Researcher: The target is 2-amino-4-hydroxy-6-hydroxymethyldihydropteridine diphosphokinase from Moraxella.

Target sequence: MAIKTVLLGLGSNVCQDKLNQGILLLGSLGSCVVSDVISGQDYTACSRRTYDNVCLLLSLTHANELVDLLDIFKKIEIQCGRDSRRKTAQYDYEVAMDIDVLAWQIGDDWHADGRRLPLKPHEKIAAKQVAKQLFDWGVIY

Starting minibinder: NHMTEAEKKAEVQKLLDEHIADAEANPGTPKGKAIAGLSPQAVEEAEEGLKVIFAVLILLQLRKQQ

Structure prediction before any mutation:
């Protein structure tokens, strides 16, 4: 059951260079529509850092199984997180770059990870910029 | 489909050039700003990431059977 399109949430509390790298790497998989960066405070990571979020709607050049996409996304996270290996107290609480699969399309049907619903406020703002119709259809909320 | 390291490097450079060209053609979009905002070091790191992704995609293509 191959995925044609995926809605991704990217997040970082390190710097926008990591998000931008992630966007470039994900763009190699297909055509993407990218939201503005939406920033907020990240208290849950025991950090007072700003947490930056962006959403991508990625239309895959080649349809892939979800398990294979998750493996690719994991490799992208690792590639973008290599600089976070620096050992400081600040880096012990860093989120270099996380990729979350918020929704995915198989055939004409959309699915979402119900464990992530409702989306966090910053995710909702970003996701509406690139995938408003998924809200209209009730796939995400 | 065997690819040499030189062929992989050439394909990665082509993909990177396409992303840069897209960013230059669409500078006001969030994607365009993101790509244009990459530091030289971040571009270098992305090239290595593209090699990894390209290798995985080739393997996935080879595993697909009709």
């Amino acid at each position: 059951m191959a995925i044609k399109t995926v809605l991704l949430g990217l997040g970082s509390n390190v710097c926008q260079d990591k998000l931008n790298q992630g966007i470039l790497l994900l763009g190699s998989l297909g055509s993407c529509v990218v939201s503005d960066v939406i920033s907020g405070q990240d208290y849950t990571a025991c950090s007072r850092r700003t947490y930056d979020n962006v959403c991508l709607l990625l239309s895959l050049t080649h349809a892939n199984e979800l398990v294979d996409l998750l493996d690719i996304f994991k490799k992208i996270e690792i590639q973008c997180g290599r600089d976070s290996r620096r050992k400081t107290a600040q880096y012990d609480y860093e989120v270099a770059m996380d990729i979350d699969v918020l929704a995915w399309q198989i055939g004409d049907d959309w699915h979402a990870d119900g464990r992530r619903l409702p989306l966090k406020p910053h995710e909702k703002i970003a996701a509406k910029q690139v995938a408003k119709q998924l809200f209209d259809w009730g796939v995400i909320y | 489909n065997h690819m040499t390291e030189a062929e992989k490097k050439a394909e990665v450079q082509k993909l990177l050039d396409e992303h840069i060209a897209d960013a230059e053609a669409n500078p006001g979009t969030p994607k365009g700003k993101a790509i244009a905002g990459l530091s030289p070091q971040a571009v270098e790191e992305a090239e290595e990431g593209l090699k990894v992704i390209f290798a995985v995609l080739i393997l996935l293509q080879l595993r697909k059977q009709q």

Modeller: All structures and outcomes here are predicted by a model, and though plausible, none is confirmed by measurement.

Researcher: Take A34L with L38I. Binder Ala34 touches target Asn20 and Ile23, with a backbone hydrogen bond to Asn20, while binder Leu38 lies against target Asn20, Gln21 and Leu24.

Modeller: The variant is predicted to bind much worse. Leu34 reaches target Leu24 but loses the hydrogen bond, and Ile38 makes no steady contact. Extra bulk or a branch near the backbone may disturb the fit.

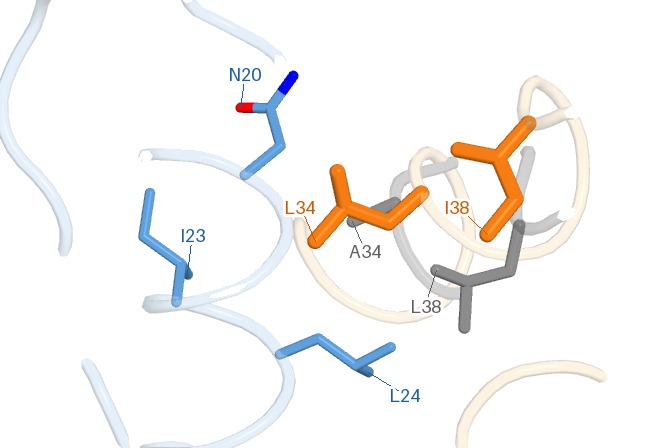
A34L and L38I near target Asn20, Ile23 and Leu24, with old side chains gray, new ones orange and target residues blue. The close-ups each come from a single predicted structure, whose polar contacts are dashed; only those that persist from model to model count as bonds in the text.

Researcher: What about H19Y with A42S? Binder His19 rests on target Leu24 and Gly27, and binder Ala42 hydrogen-bonds through its backbone to target Gln21.

Modeller: Predicted binding is greatly reduced. The model cannot place this binder reliably, so no contacts explain the loss.

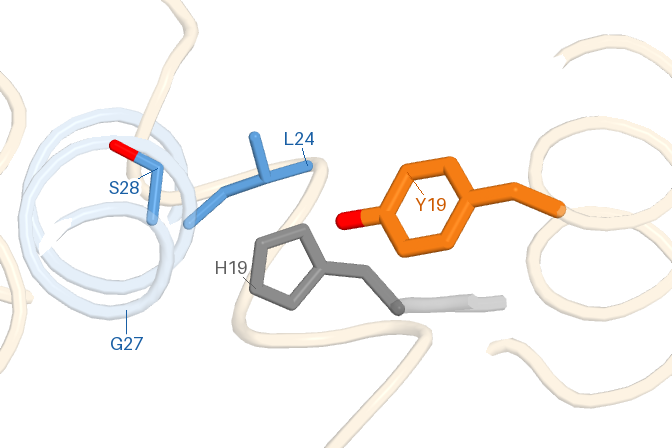
H19Y overlaid on the earlier pose, near target Leu24, Gly27 and Ser28.

Researcher: And A42P with R63Y? Besides that Ala42 bond, this involves binder Arg63's salt bridge to target Asp68.

Modeller: The pair is predicted to weaken binding sharply, leaving no dependable pose. Proline constrains the backbone and tyrosine lacks arginine's charge, so either could be responsible.

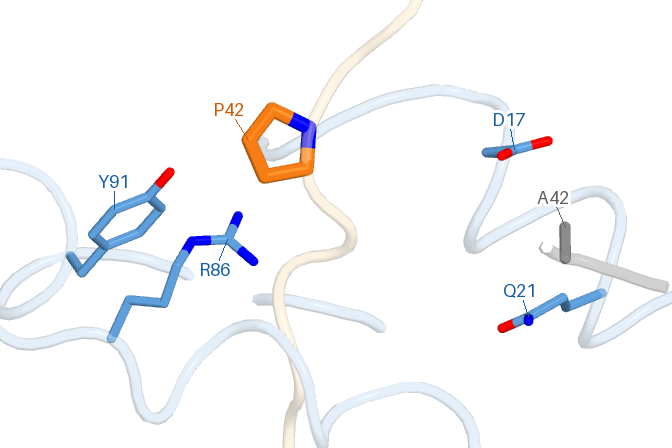
A42P overlaid on the earlier pose, near target Asp17 and Gln21.

Researcher: K8I and Q61E change binder Lys8 and Gln61, neither in steady contact with the target. What happens?

Modeller: Predicted binding is improved, and this variant becomes the incumbent. Neither new residue contacts the target, though binder Leu15 now meets target Ser28. The effect may be indirect, through the packing of the binder's helices.

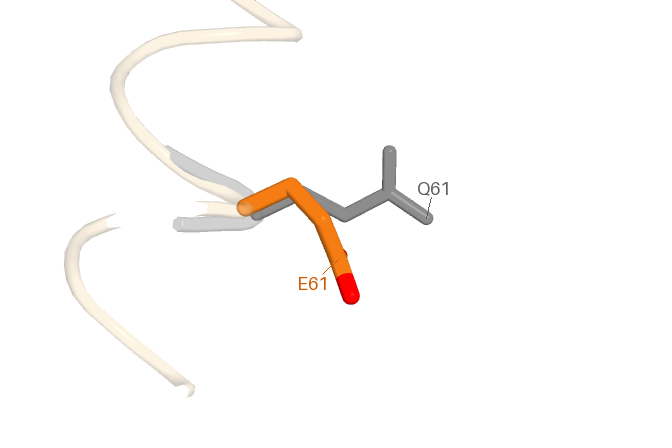
Q61E, with no target residue close enough to draw.

Researcher: How about I35T with L38S? Binder Ile35 now only grazes target Leu24, while Leu38 still covers target Asn20, Gln21 and Leu24.

Modeller: This is predicted to bind far worse, with no reliable placement. Smaller, polar side chains probably give up useful hydrophobic surface.

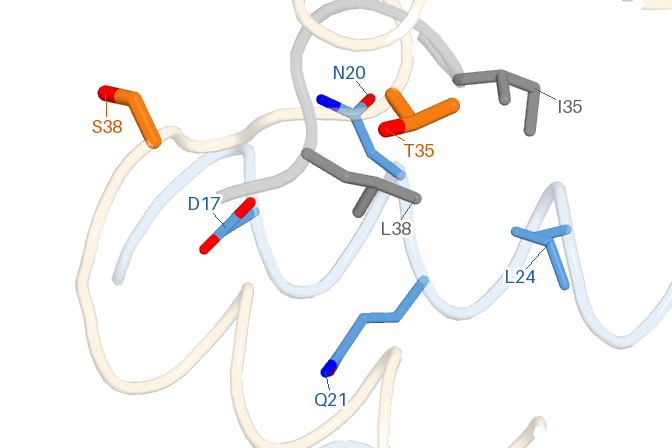
L38S and I35T overlaid on the earlier pose, near target Asn20, Gln21 and Leu24.

Researcher: Consider L57F with R63K. Binder Leu57 sits against target Leu29, and Arg63 pairs with target Asp68.

Modeller: Predicted binding is reduced. Phe57 and Lys63 preserve both interactions, although binder Leu15 leaves target Ser28. The contacts offer little explanation.

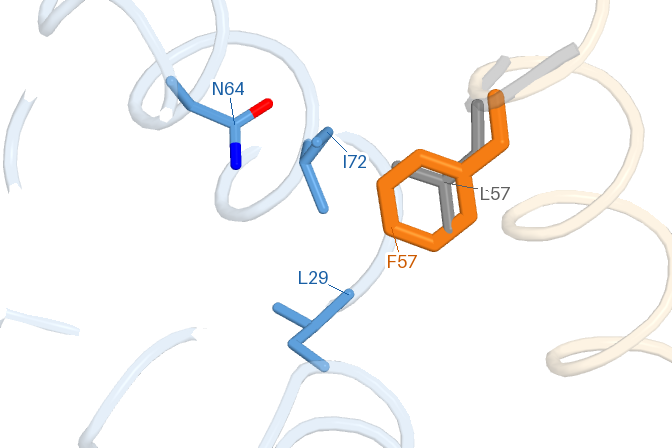
L57F near target Leu29, Asn64 and Ile72.

Researcher: What of E45L with L50E? Binder Glu45 has a salt bridge to target Lys18, a hydrogen bond to Gln21 and a backbone bond to Gln79. Binder Leu50 touches target Leu24 and Leu25.

Modeller: They are predicted to weaken binding greatly, and the pose is uncertain. Leucine cannot replace glutamate's polar side-chain bonds, and a charge beside two target leucines is probably costly.

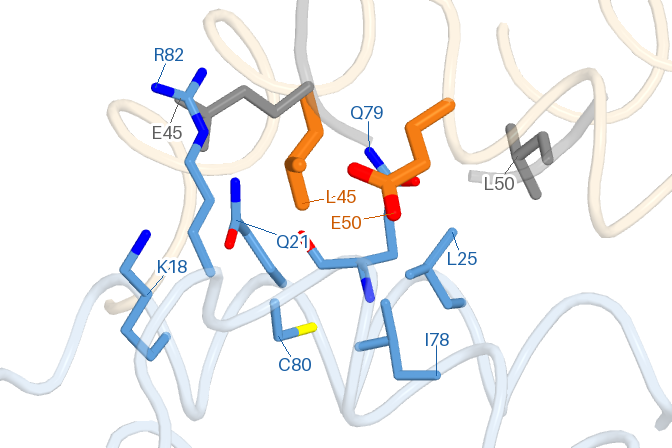
E45L and L50E overlaid on the earlier pose, near target Lys18, Gln21, Leu25 and Gln79.

Researcher: And E45R with I53F? Glu45 has those same partners, and binder Ile53 nestles against target Leu25 and Ile76.

Modeller: The variant is predicted to bind much worse. Arg45 trades its old partners for a salt bridge to target Asp83, and Phe53 adds target Leu29 and Ile72. These gains apparently cannot offset the lost polar bonds or possible crowding.

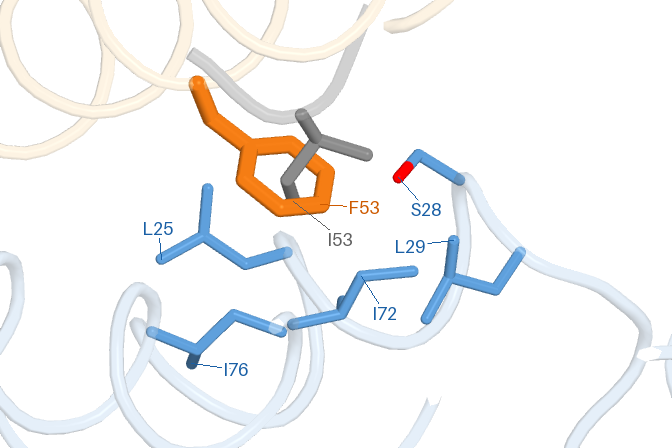
I53F near target Leu25, Leu29, Ile72 and Ile76.

Researcher: I35Q with L50F alters Ile35, which brushes target Leu24, and Leu50, on target Leu24 and Leu25. How does it fare?

Modeller: Predicted binding is reduced. Gln35 meets target Leu24, and Phe50 adds target Ser28, which binder Leu15 loses. The ring may displace its neighbours.

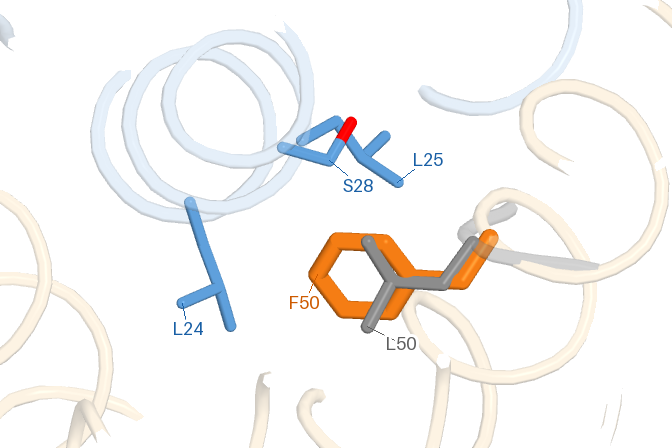
L50F near target Leu24, Leu25 and Ser28.

Researcher: What about E48D with L50E? Binder Glu48 only skims target Gln79, while Leu50 lies on the two target leucines.

Modeller: This is predicted to bind far worse, with no trustworthy pose. Both variants carrying Glu50 behave this way, suggesting that the patch resists charge, though neither isolates it.

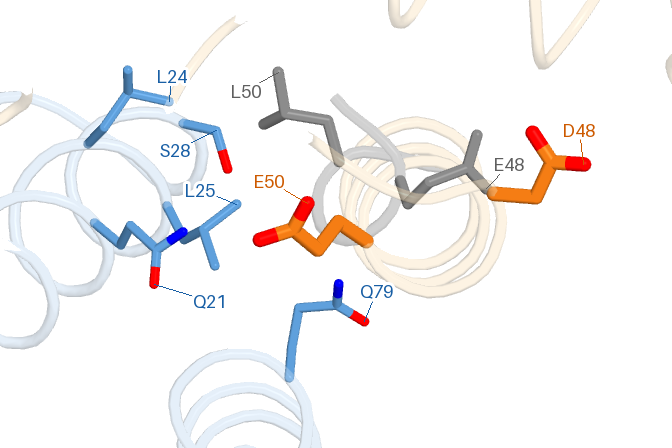
L50E and E48D overlaid on the earlier pose, near target Leu24, Leu25 and Gln79.

Researcher: Take K14R with G49A. Binder Lys14 has no steady target contact, and binder Gly49 hardly reaches target Leu25 and Gln79.

Modeller: The pair is predicted to strengthen binding and joins K8I and Q61E in the incumbent. Ala49 settles against both target residues, while Arg14 makes no steady contact. Binder Ala46 and Leu50 ease off target Leu24, and Glu45 loses its Gln79 bond. Alanine's methyl plausibly fills a gap and steadies the helix, but Arg14 may contribute.

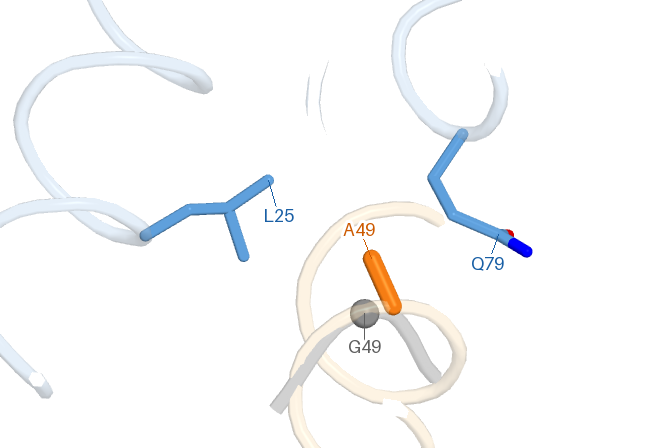
G49A near target Leu25 and Gln79.

Researcher: And L50F with L60M? Leu50 now rests on target Leu25 alone, and binder Leu60 on target Asp68.

Modeller: They are predicted to weaken binding. Phe50 adds target Ser28 and Met60 adds target Ile72, but binder Ile53 loses target Leu25 and binder Val56 loses Ile72. The larger residues may compete with existing packing.

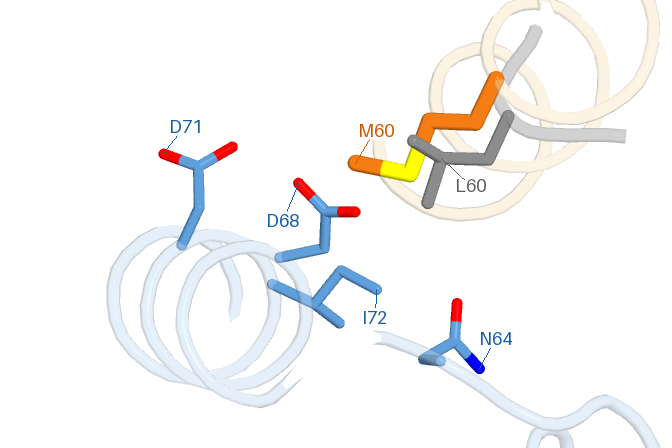
L60M near target Asp68 and Ile72.

Researcher: How about L50T with K64H? Leu50 touches target Leu25, and binder Lys64 hydrogen-bonds to the backbone of target Ala63.

Modeller: Predicted binding is sharply reduced. Both replacements barely reach those partners, probably because they are shorter.

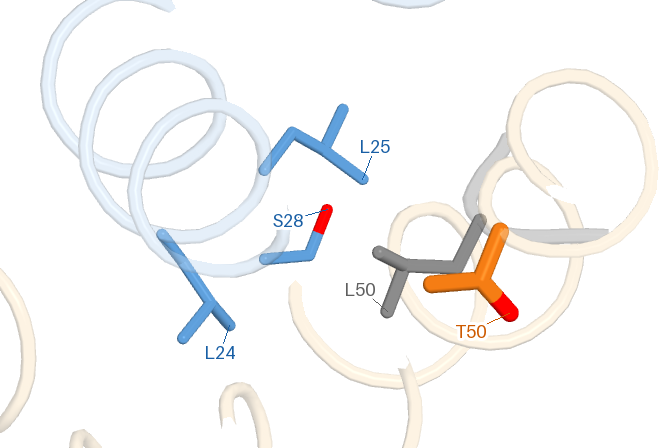
L50T near target Leu24, Leu25 and Ser28.

Researcher: What do I35V and L50V do? In this incumbent, Ile35 leans on target Leu24 and Leu50 on target Leu25.

Modeller: The variant is predicted to bind much worse. Val35 has no steady contact, Val50 just grazes target Leu25, and binder Lys64 loses its hydrogen bond. Hydrophobicity seems insufficient without reach.

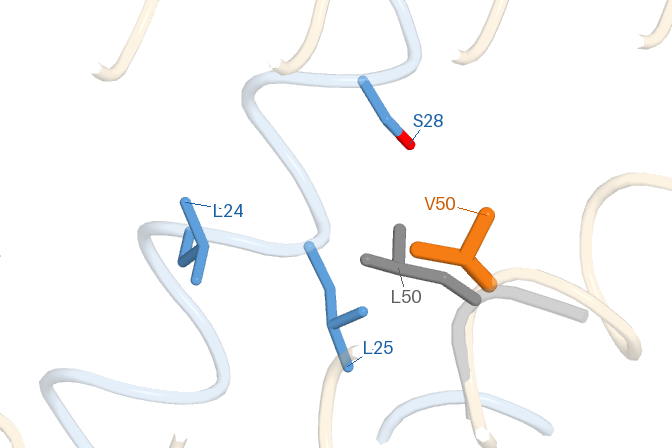
L50V near target Leu24, Leu25 and Ser28.

Researcher: Consider A23I with G37E. Binder Ala23 brushes target Leu24, and binder Gly37 brushes target Asp17 and Asn20.

Modeller: Predicted binding is reduced. Ile23 remains marginal, and Glu37 hydrogen-bonds to target Asn20. However, binder Glu45 loses its salt bridge to target Lys18, which may outweigh the gain.

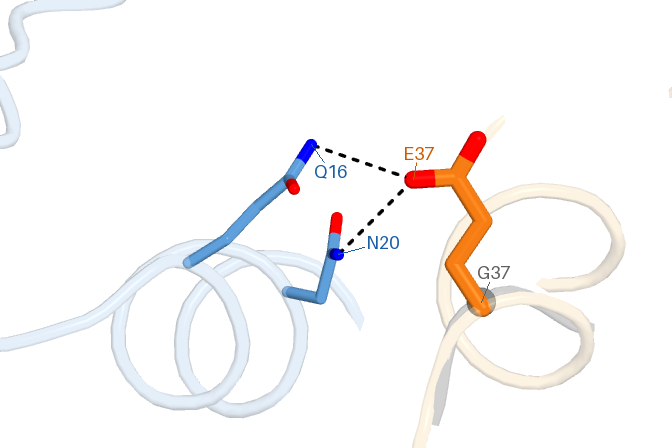
G37E near target Gln16 and Asn20.

Researcher: What of P30Y with A46H? Binder Pro30 sits on target Cys32 and Val34, and Ala46 lightly touches target Gln21, Leu24 and Leu25.

Modeller: These are predicted to weaken binding greatly. Tyr30 adds target Ile23 and Gly27, and His46 presses on both leucines, but binder Ala42 loses its bond to target Gln21. The rings may wedge the binder out of position.

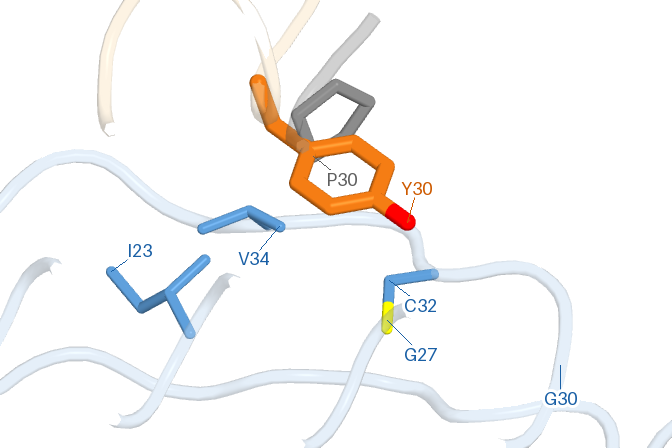
P30Y near target Ile23, Gly27, Cys32 and Val34.

Researcher: And H19A with L38I? His19 now hydrogen-bonds to target Leu24's backbone and touches Gly27 and Ser28. Leu38 contacts target Asp17, Asn20 and Gln21.

Modeller: This is predicted to bind far worse. Ala19 cannot make that bond and scarcely reaches the target. Ile38 trades target Asp17 for Leu24, and binder Ile53 loses target Leu25. Either mutation could loosen the fit.

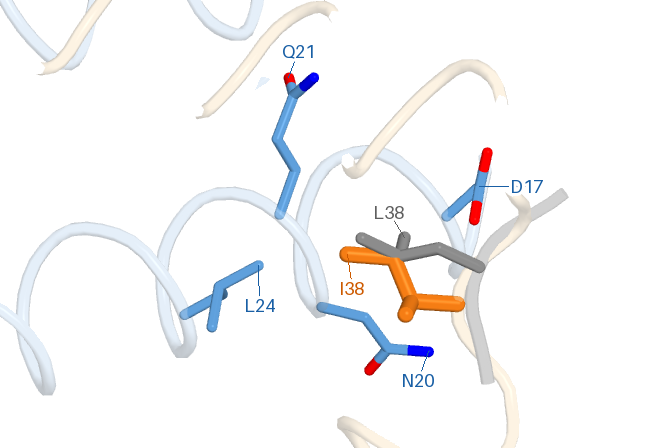
L38I near target Asp17, Asn20, Gln21 and Leu24.

Researcher: How about L38F with L50G? Leu38 has those same partners, and Leu50 rests on target Leu25.

Modeller: Predicted binding is greatly reduced. Phe38 also trades target Asp17 for Leu24, Gly50 hardly touches target Leu25, and binder Ile53 slips off it. Glycine probably leaves a cavity and loosens the helix.

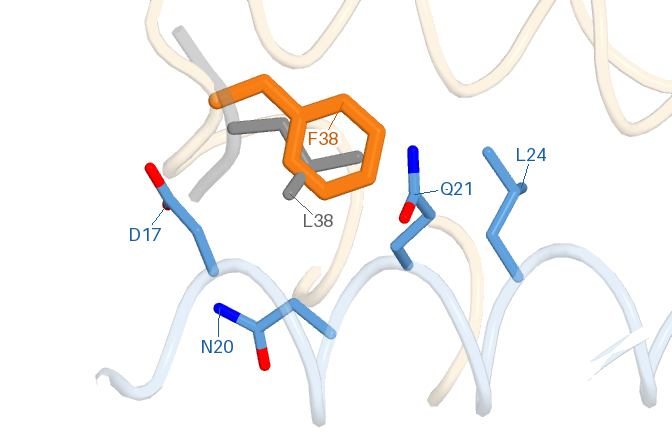
L38F near target Asp17, Asn20, Gln21 and Leu24.

Researcher: Which design is best overall?

Modeller: The incumbent carrying K8I, K14R, G49A and Q61E, which is predicted to bind far better than the start.

Its sequence is: NHMTEAEIKAEVQRLLDEHIADAEANPGTPKGKAIAGLSPQAVEEAEEALKVIFAVLILLELRKQQ

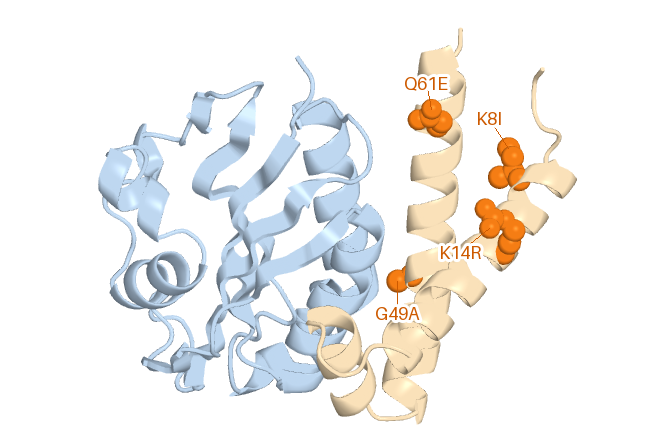
The final complex, with the target pale blue, the binder pale orange and side chains changed from the start as orange spheres.

Researcher: What does this target want from a binder?

Modeller: The predictions favor closely fitted aliphatic side chains: binder Ala49, Leu50, Ile53, Val56 and Leu57 across target Leu25, Leu29, Ile72 and Ile76. Binder Ala34, Ile35 and Leu38 cover the target helix from Asp17 to Leu24, and Pro30 meets target Cys32 and Val34.

Around this packing, they favor polar anchors: an acid at binder position 45 for target Lys18 and Gln21, a base at 63 for target Asp68, and binder His19 and Lys64 for the target backbone. Small binder Ala42 adds a backbone bond to target Gln21.

Because mutations come in pairs, individual effects remain inferences. Still, the predictions disfavor shortening or charging binder Leu50, replacing Leu38, giving up Glu45's polar bonds, and adding rings merely to gain contacts. They favor modest gap filling and leave room for changes away from the interface.